The target is a DtxR family Mn-dependent transcriptional regulator/ferrous iron transport protein A from Thermoactinomycetaceae, possibly a single domain of it.

Target sequence: MSECRVGTKGRIKNVQLKESYRNRVMDLGLTPGTEIEVVRKALLGDPIVIRFRGYQMGFRRSDVKGIQIETGN

Starting nanobody binder, numbered sequentially: QVKLQESGGGLVQPGGSLRLSCASSVPIASLSNMGWYRQAPGKQRELVAGILSEFGHIYADSVKGRFTISRDDAKNTVFLQMNSLTTEDTAVYYCNAEYSREGRRTDYWGQGTQVTVSS

A model of the two together, with the target as the first chain:
Amino acid sequence: MSECRVGTKGRIKNVQLKESYRNRVMDLGLTPGTEIEVVRKALLGDPIVIRFRGYQMGFRRSDVKGIQIETGN
Amino acid sequence: QVKLQESGGGLVQPGGSLRLSCASSVPIASLSNMGWYRQAPGKQRELVAGILSEFGHIYADSVKGRFTISRDDAKNTVFLQMNSLTTEDTAVYYCNAEYSREGRRTDYWGQGTQVTVSS
């Protein structure tokens, strides 16, 4: 999903993130089936800001590779 | 045992600013995640802002652009700068720290500090 452009919406298919924060973000609902949106990408490509379940969170491109999505449209 | 102490709450008019502080009894670099939650009367406690592990930041949509979470490792303190406050921000604000290592997760909570936005 690091290749998605701003405005891309999808549903989470799989989540593989660093253990240090994986459980916390999954508790907040970053789990399979959750709708997400790419809302901002920094000029240099890091961080990528996604929105899910009323939150916005920035990820490095390397971290966001662990989030696989299905785009419905 | 991690002890968290919040401060900086109070009464403020809409449009105003407050800065909350959360002092930790241990180095905050030794903790996995830290954040600010809030609970308004009759509502569930909700995450407002968090610093996750390294430099990952998370904000609720309702506060993005108005609130900034930050940390000062030398002071063992996490801050929440709150700008452009509205009555919807009225709540008790709680500091949270998470220690997550070797399969164990432990959450620590402060006692809370009241923030009231009222004209």
């Amino acid at each position: 999903m690091s290749e998605c452009r701003v405005g891309t919406k999808g549903r989470i298919k799989n989540v593989q993130l660093k253990e240090s924060y994986r459980n916390r973000v999954m508790d907040l609902g970053l789990t399979p089936g959750t709708e997400i949106e790419v809302v901002r990408k920094a000029l240099l490509g890091d961080p990528i800001v996604i929105r899910f379940r009323g939150y916005q969170m920035g990820f490095r491109r390397s971290d966001v590779k662990g989030i696989q999505i299905e785009t419905g449209n | 045992q991690v002890k968290l102490q919040e401060s900086g709450g109070g009464l403020v008019q809409p449009g105003g600013s407050l800065r909350l502080s959360c002092a930790s009894s241990v180095p905050i670099a030794s903790l996995s995640n830290m954040g600010w939650y809030r609970q308004a009367p009759g509502k569930q406690r909700e995450l407002v802002a968090g610093i996750l592990s390294e430099f990952g930041h998370i904000y609720a949509d309702s506060v993005k652009g108005r609130f900034t979470i930050s940390r000062d490792d030398a002071k063992n303190t996490v801050f929440l700068q709150m700008n452009s406050l509205t009555t919807e921000d009225t709540a008790v604000y709680y500091c949270n720290a998470e220690y997550s290592r070797e399969g164990r997760r432990t959450d620590y909570w402060g006692q809370g500090t009241q923030v009231t936005v009222s004209s």

All structures and outcomes described here are computed predictions, and none comes from a measurement.

The first trial makes the binder mutation Arg105→Ile in CDR3, and predicted affinity decreases sharply. Arg105 forms a salt bridge with target Asp27 and rests against target Asn23, although it also lies near the positive charge of target Arg24. With isoleucine, the binder cannot be placed reliably on the target. A nonpolar side chain probably has little to offer this polar face of the target helix.

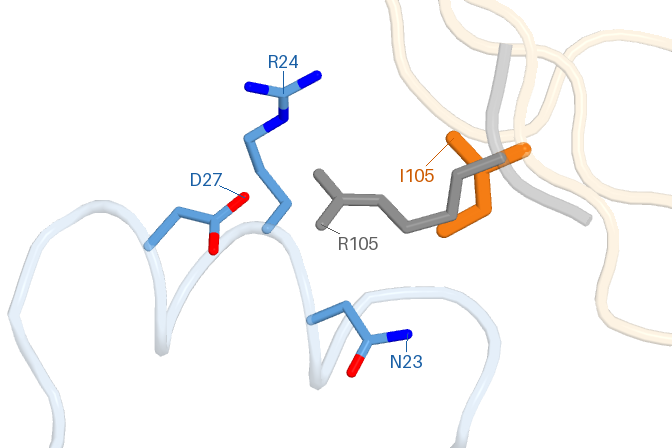
Arg105→Ile, overlaid on the earlier pose, with the old side chain in gray, the new one in orange and target Asn23, Arg24 and Asp27 in blue. Throughout, dashed lines are the polar contacts of just the one model drawn; the discussion ignores those that don't recur across predictions.

Ile58→Asn, in CDR2, gives a much poorer predicted binder than the starting design. The isoleucine nestles against target Phe52, Tyr55 and Met57, whereas the variant has no dependable binding mode. Asparagine is similar in size, so the likely problem is its polar amide, which is costly to bury among aromatic rings and a methionine.

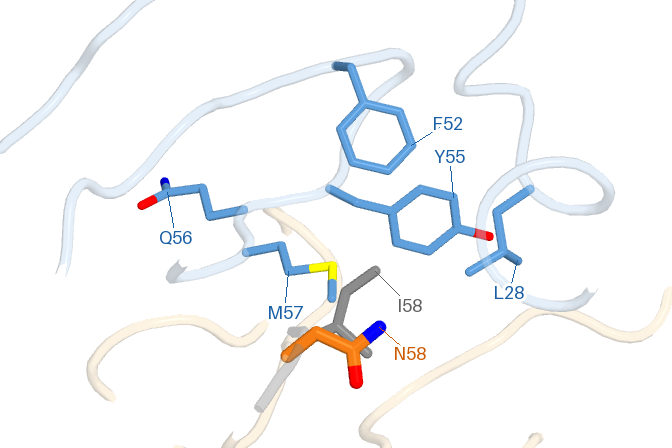
Ile58→Asn, overlaid on the earlier pose, with target Leu28, Phe52, Tyr55, Gln56 and Met57.

Back in CDR3, Arg105→His is predicted to diminish binding. Histidine stays against target Asn23 and adds a hydrogen bond to it, but the salt bridge to target Asp27 disappears. That bridge appears to be worth more than the new bond and the relief from charge repulsion with target Arg24 combined.

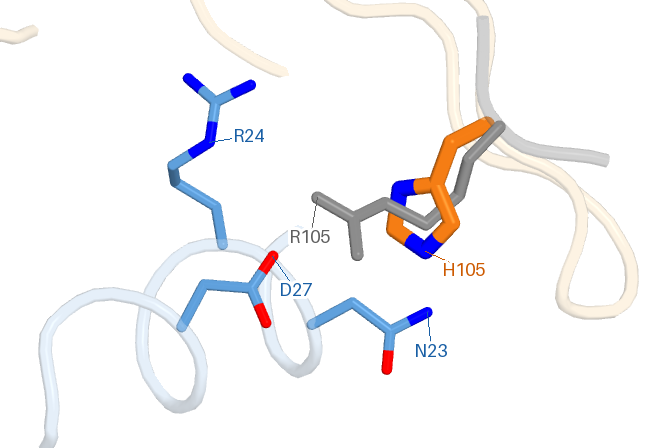
Arg105→His beside target Asn23, Arg24 and Asp27.

In CDR1, Asn33→Gln leaves predicted affinity about the same. The longer amide keeps the hydrogen bond to the backbone of target Ser20, lies against target Ser20 and Arg24, and also bonds to the arginine. Other contacts shift, including the loss of a salt bridge between binder Glu54 and target Lys18. Gains and losses may cancel, and the starting design is retained.

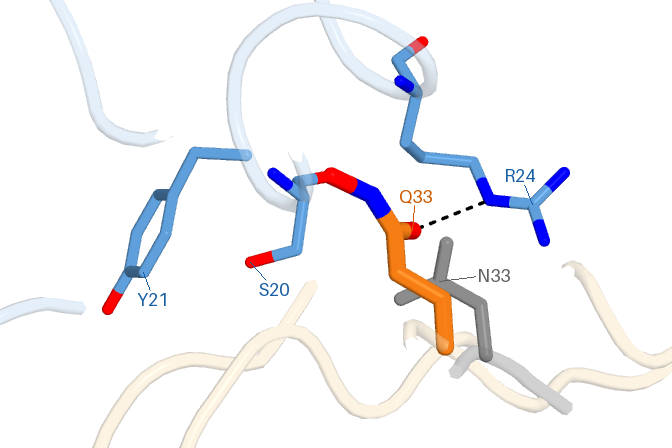
Asn33→Gln with target Ser20, Tyr21 and Arg24.

The CDR2 mutation His57→Asn is computed to be roughly neutral and is not kept. Both residues hydrogen-bond to target Gly58 from backbone to backbone, an interaction that needs no particular side chain. Nearby, binder Phe55 gains contact with target Met57 and Phe59, while binder Leu52 loses its packing against target Tyr21 and Met57.

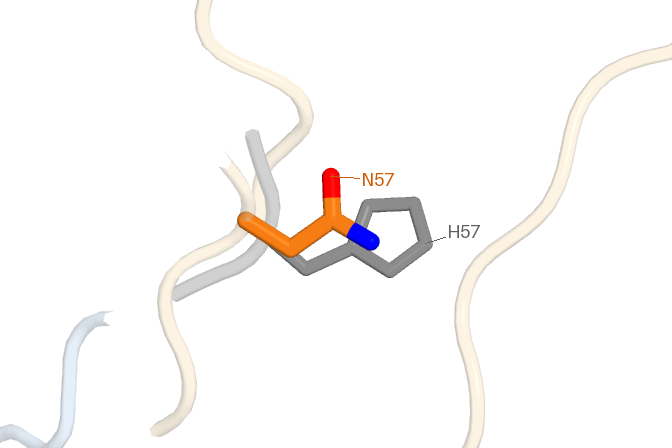
His57→Asn, with no target residue near enough to be drawn.

Ile58→Ser is expected to hurt binding greatly. The isoleucine's contacts with target Phe52, Tyr55 and Met57 give way to a complex too uncertain to interpret. Serine is both small and polar, and together with the asparagine result it suggests that this patch needs a hydrophobic side chain to cover it.

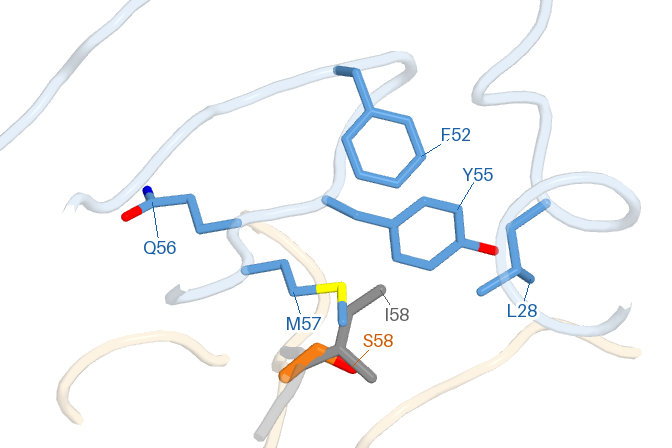
Ile58→Ser, overlaid on the earlier pose, with target Leu28, Phe52, Tyr55, Gln56 and Met57.

With Leu52→Glu, also in CDR2, predicted affinity decreases steeply. Leucine lies against target Tyr21 and Met57, and no trustworthy pose emerges once it is replaced. A carboxylate would have to shed water to sit against these largely nonpolar side chains, which may account for the loss.

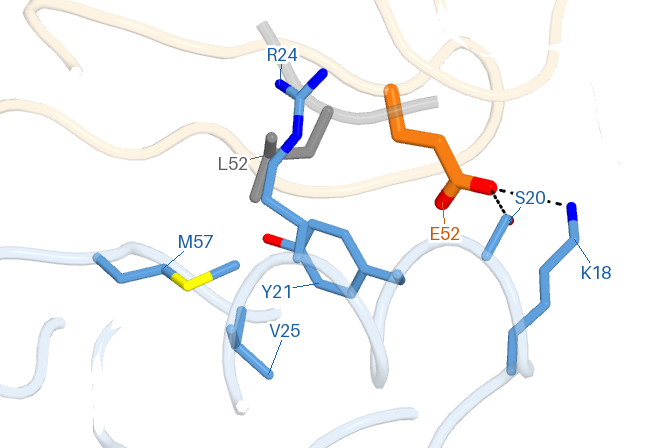
Leu52→Glu among target Lys18, Ser20, Tyr21, Arg24, Val25 and Met57.

At the same position, Leu52→Ser is computed to be strongly unfavorable. The binder's placement is again uncertain. Since serine is neutral, charge alone cannot explain both results, and the more likely common cause is removal of leucine's hydrophobic contact with target Tyr21 and Met57.

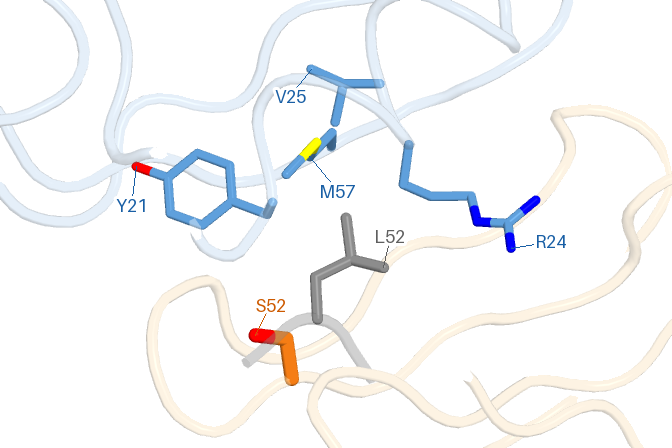
Leu52→Ser, overlaid on the earlier pose, with target Tyr21, Arg24, Val25 and Met57.

His57→Ile is predicted to boost binding, and this variant becomes the best design so far. The backbone hydrogen bond to target Gly58 persists and no new contact appears, so the contacts do not explain the gain. One possibility is that isoleucine, which is β-branched unlike histidine or asparagine, favors the extended backbone shape that pairs with the target strand.

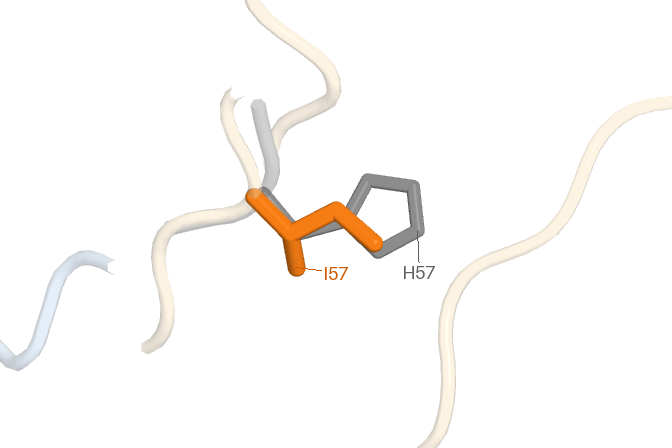
His57→Ile, with no target residue within drawing range.

The next trial adds Ser53→Gly in CDR2 and Asp107→Asn in CDR3, and predicted affinity increases. Ser53 hydrogen-bonds to target Ser20 and leans on target Tyr21, whereas glycine only grazes them. Asn107 replaces the aspartate's salt bridge to target Arg24 with a hydrogen bond. Elsewhere, binder Asn96 gains a hydrogen bond to that arginine and binder Ile58 gains packing against target Phe52, which may offset the local losses. Neither mutation can be credited alone, and both join Ile57 in the best design so far.

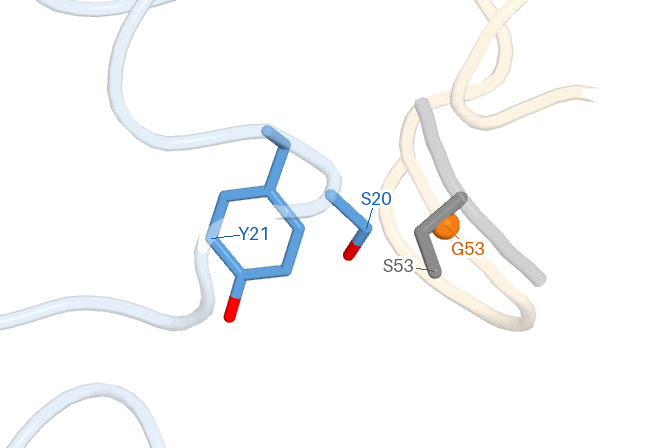
Ser53→Gly next to target Ser20 and Tyr21.

On this background, Asn33→Arg yields a far poorer predicted binder. The asparagine hydrogen-bonds to the backbone of target Ser20, and here it also touches and bonds to target Arg24. The variant finds no well-defined pose. Because glutamine is tolerated in the starting design, arginine's greater length or its positive charge beside target Arg24 is a plausible cause.

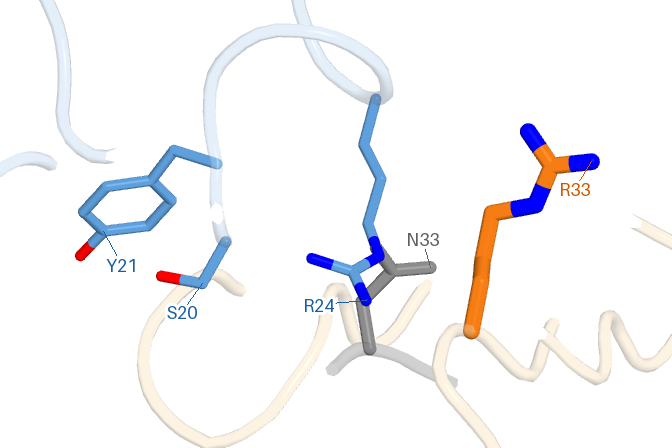
Asn33→Arg with target Ser20, Tyr21 and Arg24.

Together, the CDR3 mutations Ser100→Ala and Asn107→Tyr are predicted to diminish binding severely. Ser100 only brushes target Glu19 and Asn23, and alanine makes no consistent contact. Tyr107 gives up the hydrogen bond to target Arg24 and merely skims that residue and target Asp27. Binder Ser32 also loses its packing on target Ser20, and the backbone of binder Gly103 loses its bond to target Glu19. This trial alone cannot divide the cost between the mutations.

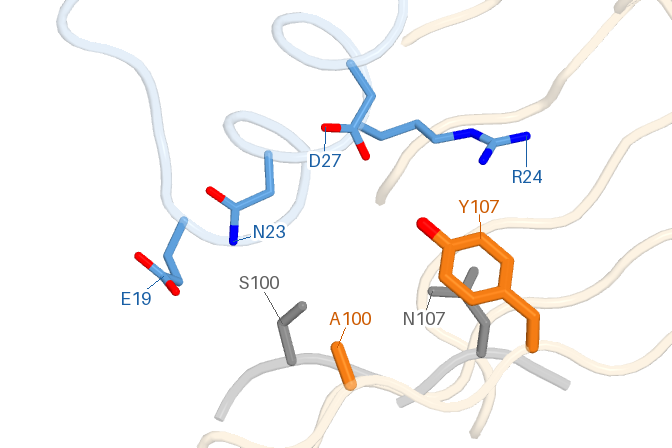
Ser100→Ala and Asn107→Tyr with target Glu19, Asn23, Arg24 and Asp27.

Ser32→Pro, in CDR1, is computed to be highly unfavorable. Serine sits against target Ser20, which proline hardly reaches. Several contacts are gained elsewhere, so the contact changes explain the size of the loss poorly. Proline restricts the backbone and lacks an amide hydrogen, and either property could disturb this loop.

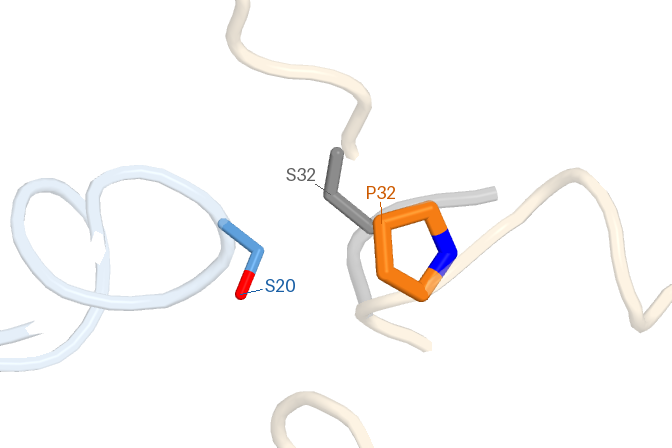
Ser32→Pro beside target Ser20.

Predicted affinity decreases with Ser100→Pro in CDR3. The serine's faint contacts with target Glu19 and Asn23 vanish. Although binder Asn33 gains contact with target Tyr21, binder Gly103 loses its backbone bond to target Glu19, and binder Ser32 and Ile58 lose packing against target Ser20 and Phe52, respectively. A residue with little direct contact may thus matter through the loop shape it permits.

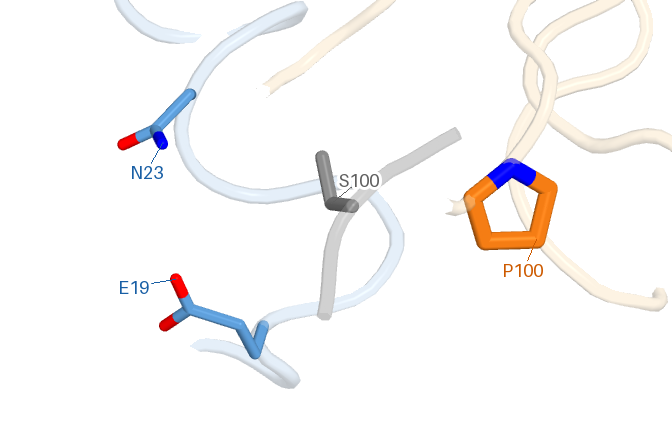
Ser100→Pro with target Glu19 and Asn23.

Tried alone, Asn107→Tyr is expected to hurt binding. Tyrosine hydrogen-bonds to target Asp27 instead of target Arg24, and binder Glu98 exchanges its salt bridge to that arginine for a hydrogen bond to target Asn23. The bulky ring seems to unsettle the polar network around the arginine. The loss is smaller than with Ser100→Ala included, suggesting that the alanine adds to the cost in that pair.

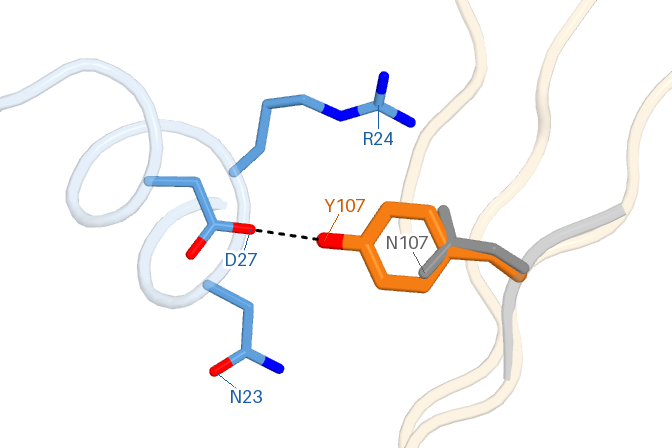
Asn107→Tyr with target Asn23, Arg24 and Asp27.

Gly56→Asn, in CDR2, makes a better predicted binder. Glycine scarcely reaches target Met57 and Gly58, while asparagine lies against target Tyr21 and Met57 and hydrogen-bonds to the backbone of target Gly58. It probably helps by filling unused space while satisfying a polar group on the strand. Binder Asn33 and Ser100 also gain packing, although binder Asn96 loses its bond to target Arg24. The mutation is carried into the best design so far.

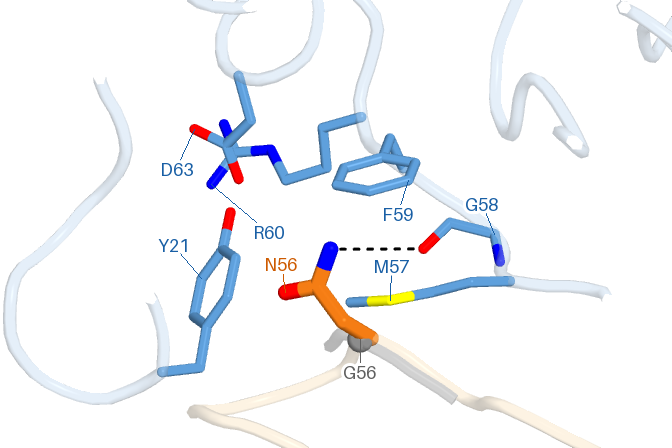
Gly56→Asn among target Tyr21, Met57, Gly58, Phe59, Arg60 and Asp63.

The CDR3 mutation Glu102→Arg has no clear effect on predicted affinity and is not adopted. Glu102 bonds to target Glu19 through its backbone, whereas arginine makes only glancing contact, and binder Ser100 loses its packing on target Ser20. No salt bridge forms, so placing a positive charge near an acidic residue does not guarantee a useful pairing.

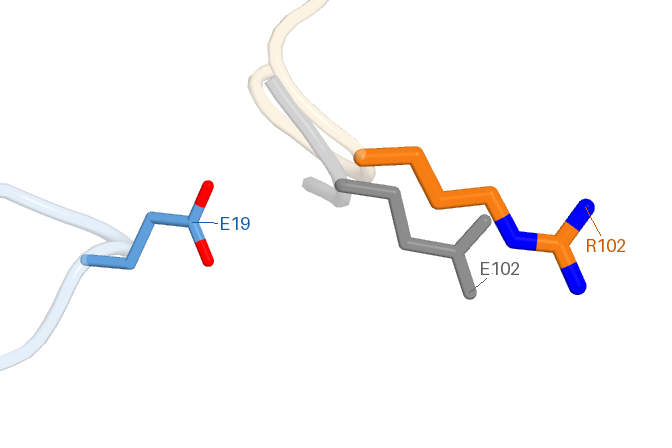
Glu102→Arg beside target Glu19.

Combining Ser32→Asp in CDR1 with Ile58→Val in CDR2 is computed to be unfavorable. Aspartate preserves the contact with target Ser20. The smaller valine still meets target Tyr55 and Met57 but touches target Leu28 in place of Phe52. In CDR3, Ser100 loses its packing on target Ser20 and Glu102 its backbone bond to target Glu19. Poorer coverage of the aromatic patch may contribute, but neither mutation is tested separately.

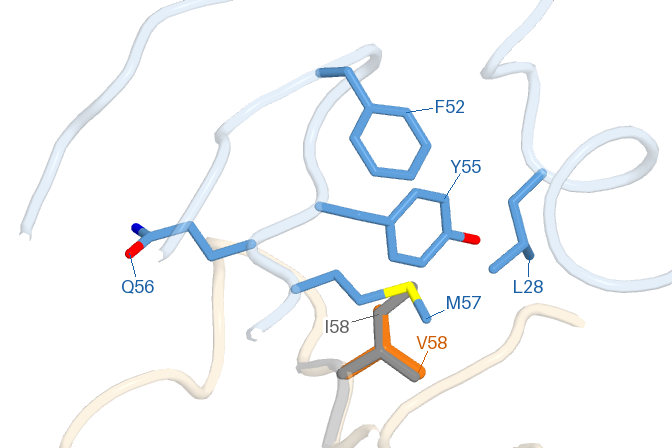
Ile58→Val with target Leu28, Phe52, Tyr55, Gln56 and Met57.

Asn56→Phe in CDR2, paired with Glu98→Pro in CDR3, is predicted to diminish binding greatly. The pair removes both the amide that bonds to the backbone of target Gly58 and the carboxylate that bridges to target Arg24, and no reliable complex results. Crowding by the ring near target Tyr21 and Met57, or backbone strain from proline, could add to the loss, but the individual effects are unresolved.

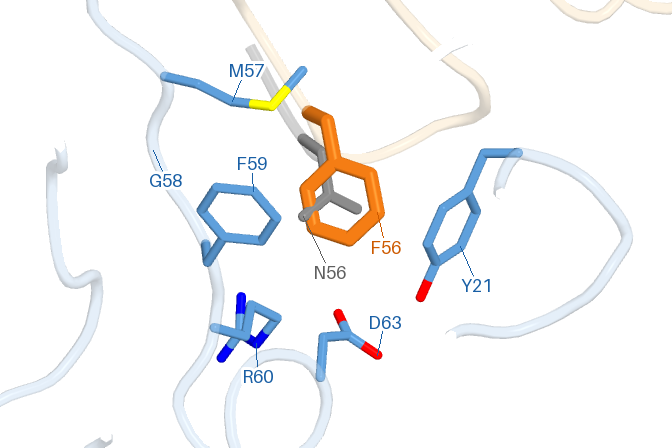
Asn56→Phe among target Tyr21, Met57, Gly58, Phe59, Arg60 and Asp63.

The best design overall carries Ser53→Gly, Gly56→Asn, His57→Ile and Asp107→Asn. It is a far better predicted binder than the starting design, and its interface is modelled with confidence.

Final sequence: QVKLQESGGGLVQPGGSLRLSCASSVPIASLSNMGWYRQAPGKQRELVAGILGEFNIIYADSVKGRFTISRDDAKNTVFLQMNSLTTEDTAVYYCNAEYSREGRRTNYWGQGTQVTVSS

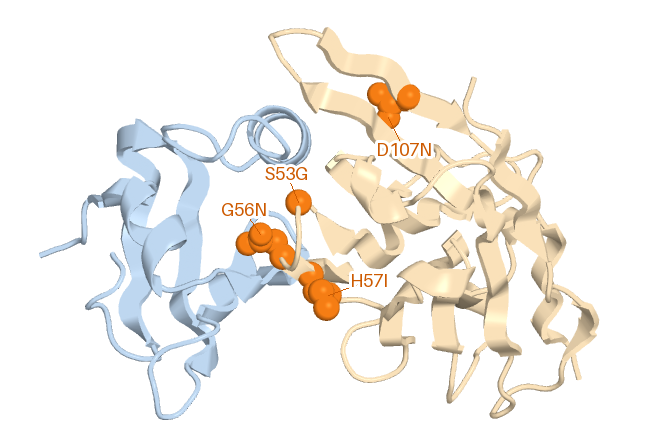
The whole final complex, with the target in pale blue, the binder in pale orange and the side chains that differ from the start as orange spheres.

The predictions favor a binder that pairs with the target's strand and covers the hydrophobic surface beside it. The backbones of binder Ile57, Tyr59 and Asp61 bond to those of target Gly58, Gln56 and Gly54, and binder Asp61 adds a salt bridge to target Arg51. Binder positions 52 and 58 call for aliphatic side chains: leucine against target Tyr21 and Met57, and isoleucine against target Phe52, Tyr55 and Met57. Framework Leu47, which is never varied, extends this packing to target Leu28. Among the residues tried in the binder, isoleucine is preferred at 57, and asparagine at 56 supplies both packing and a hydrogen bond.

Along the target helix and the loop before it, the predictions favor polar partners. Binder Arg105 pairs with target Asp27, binder Glu98 and Asn107 engage target Arg24, and a neutral amide at binder position 33 bonds to the backbone of target Ser20. Binder Gly53 and Asn107 are supported as an improvement only together. The binder changes to avoid are polar or charged residues at 52 and 58, loss of the positive charge at 105, arginine at 33, tyrosine at 107, and proline at 32 or 100, even though the serines there make only modest contact with the target.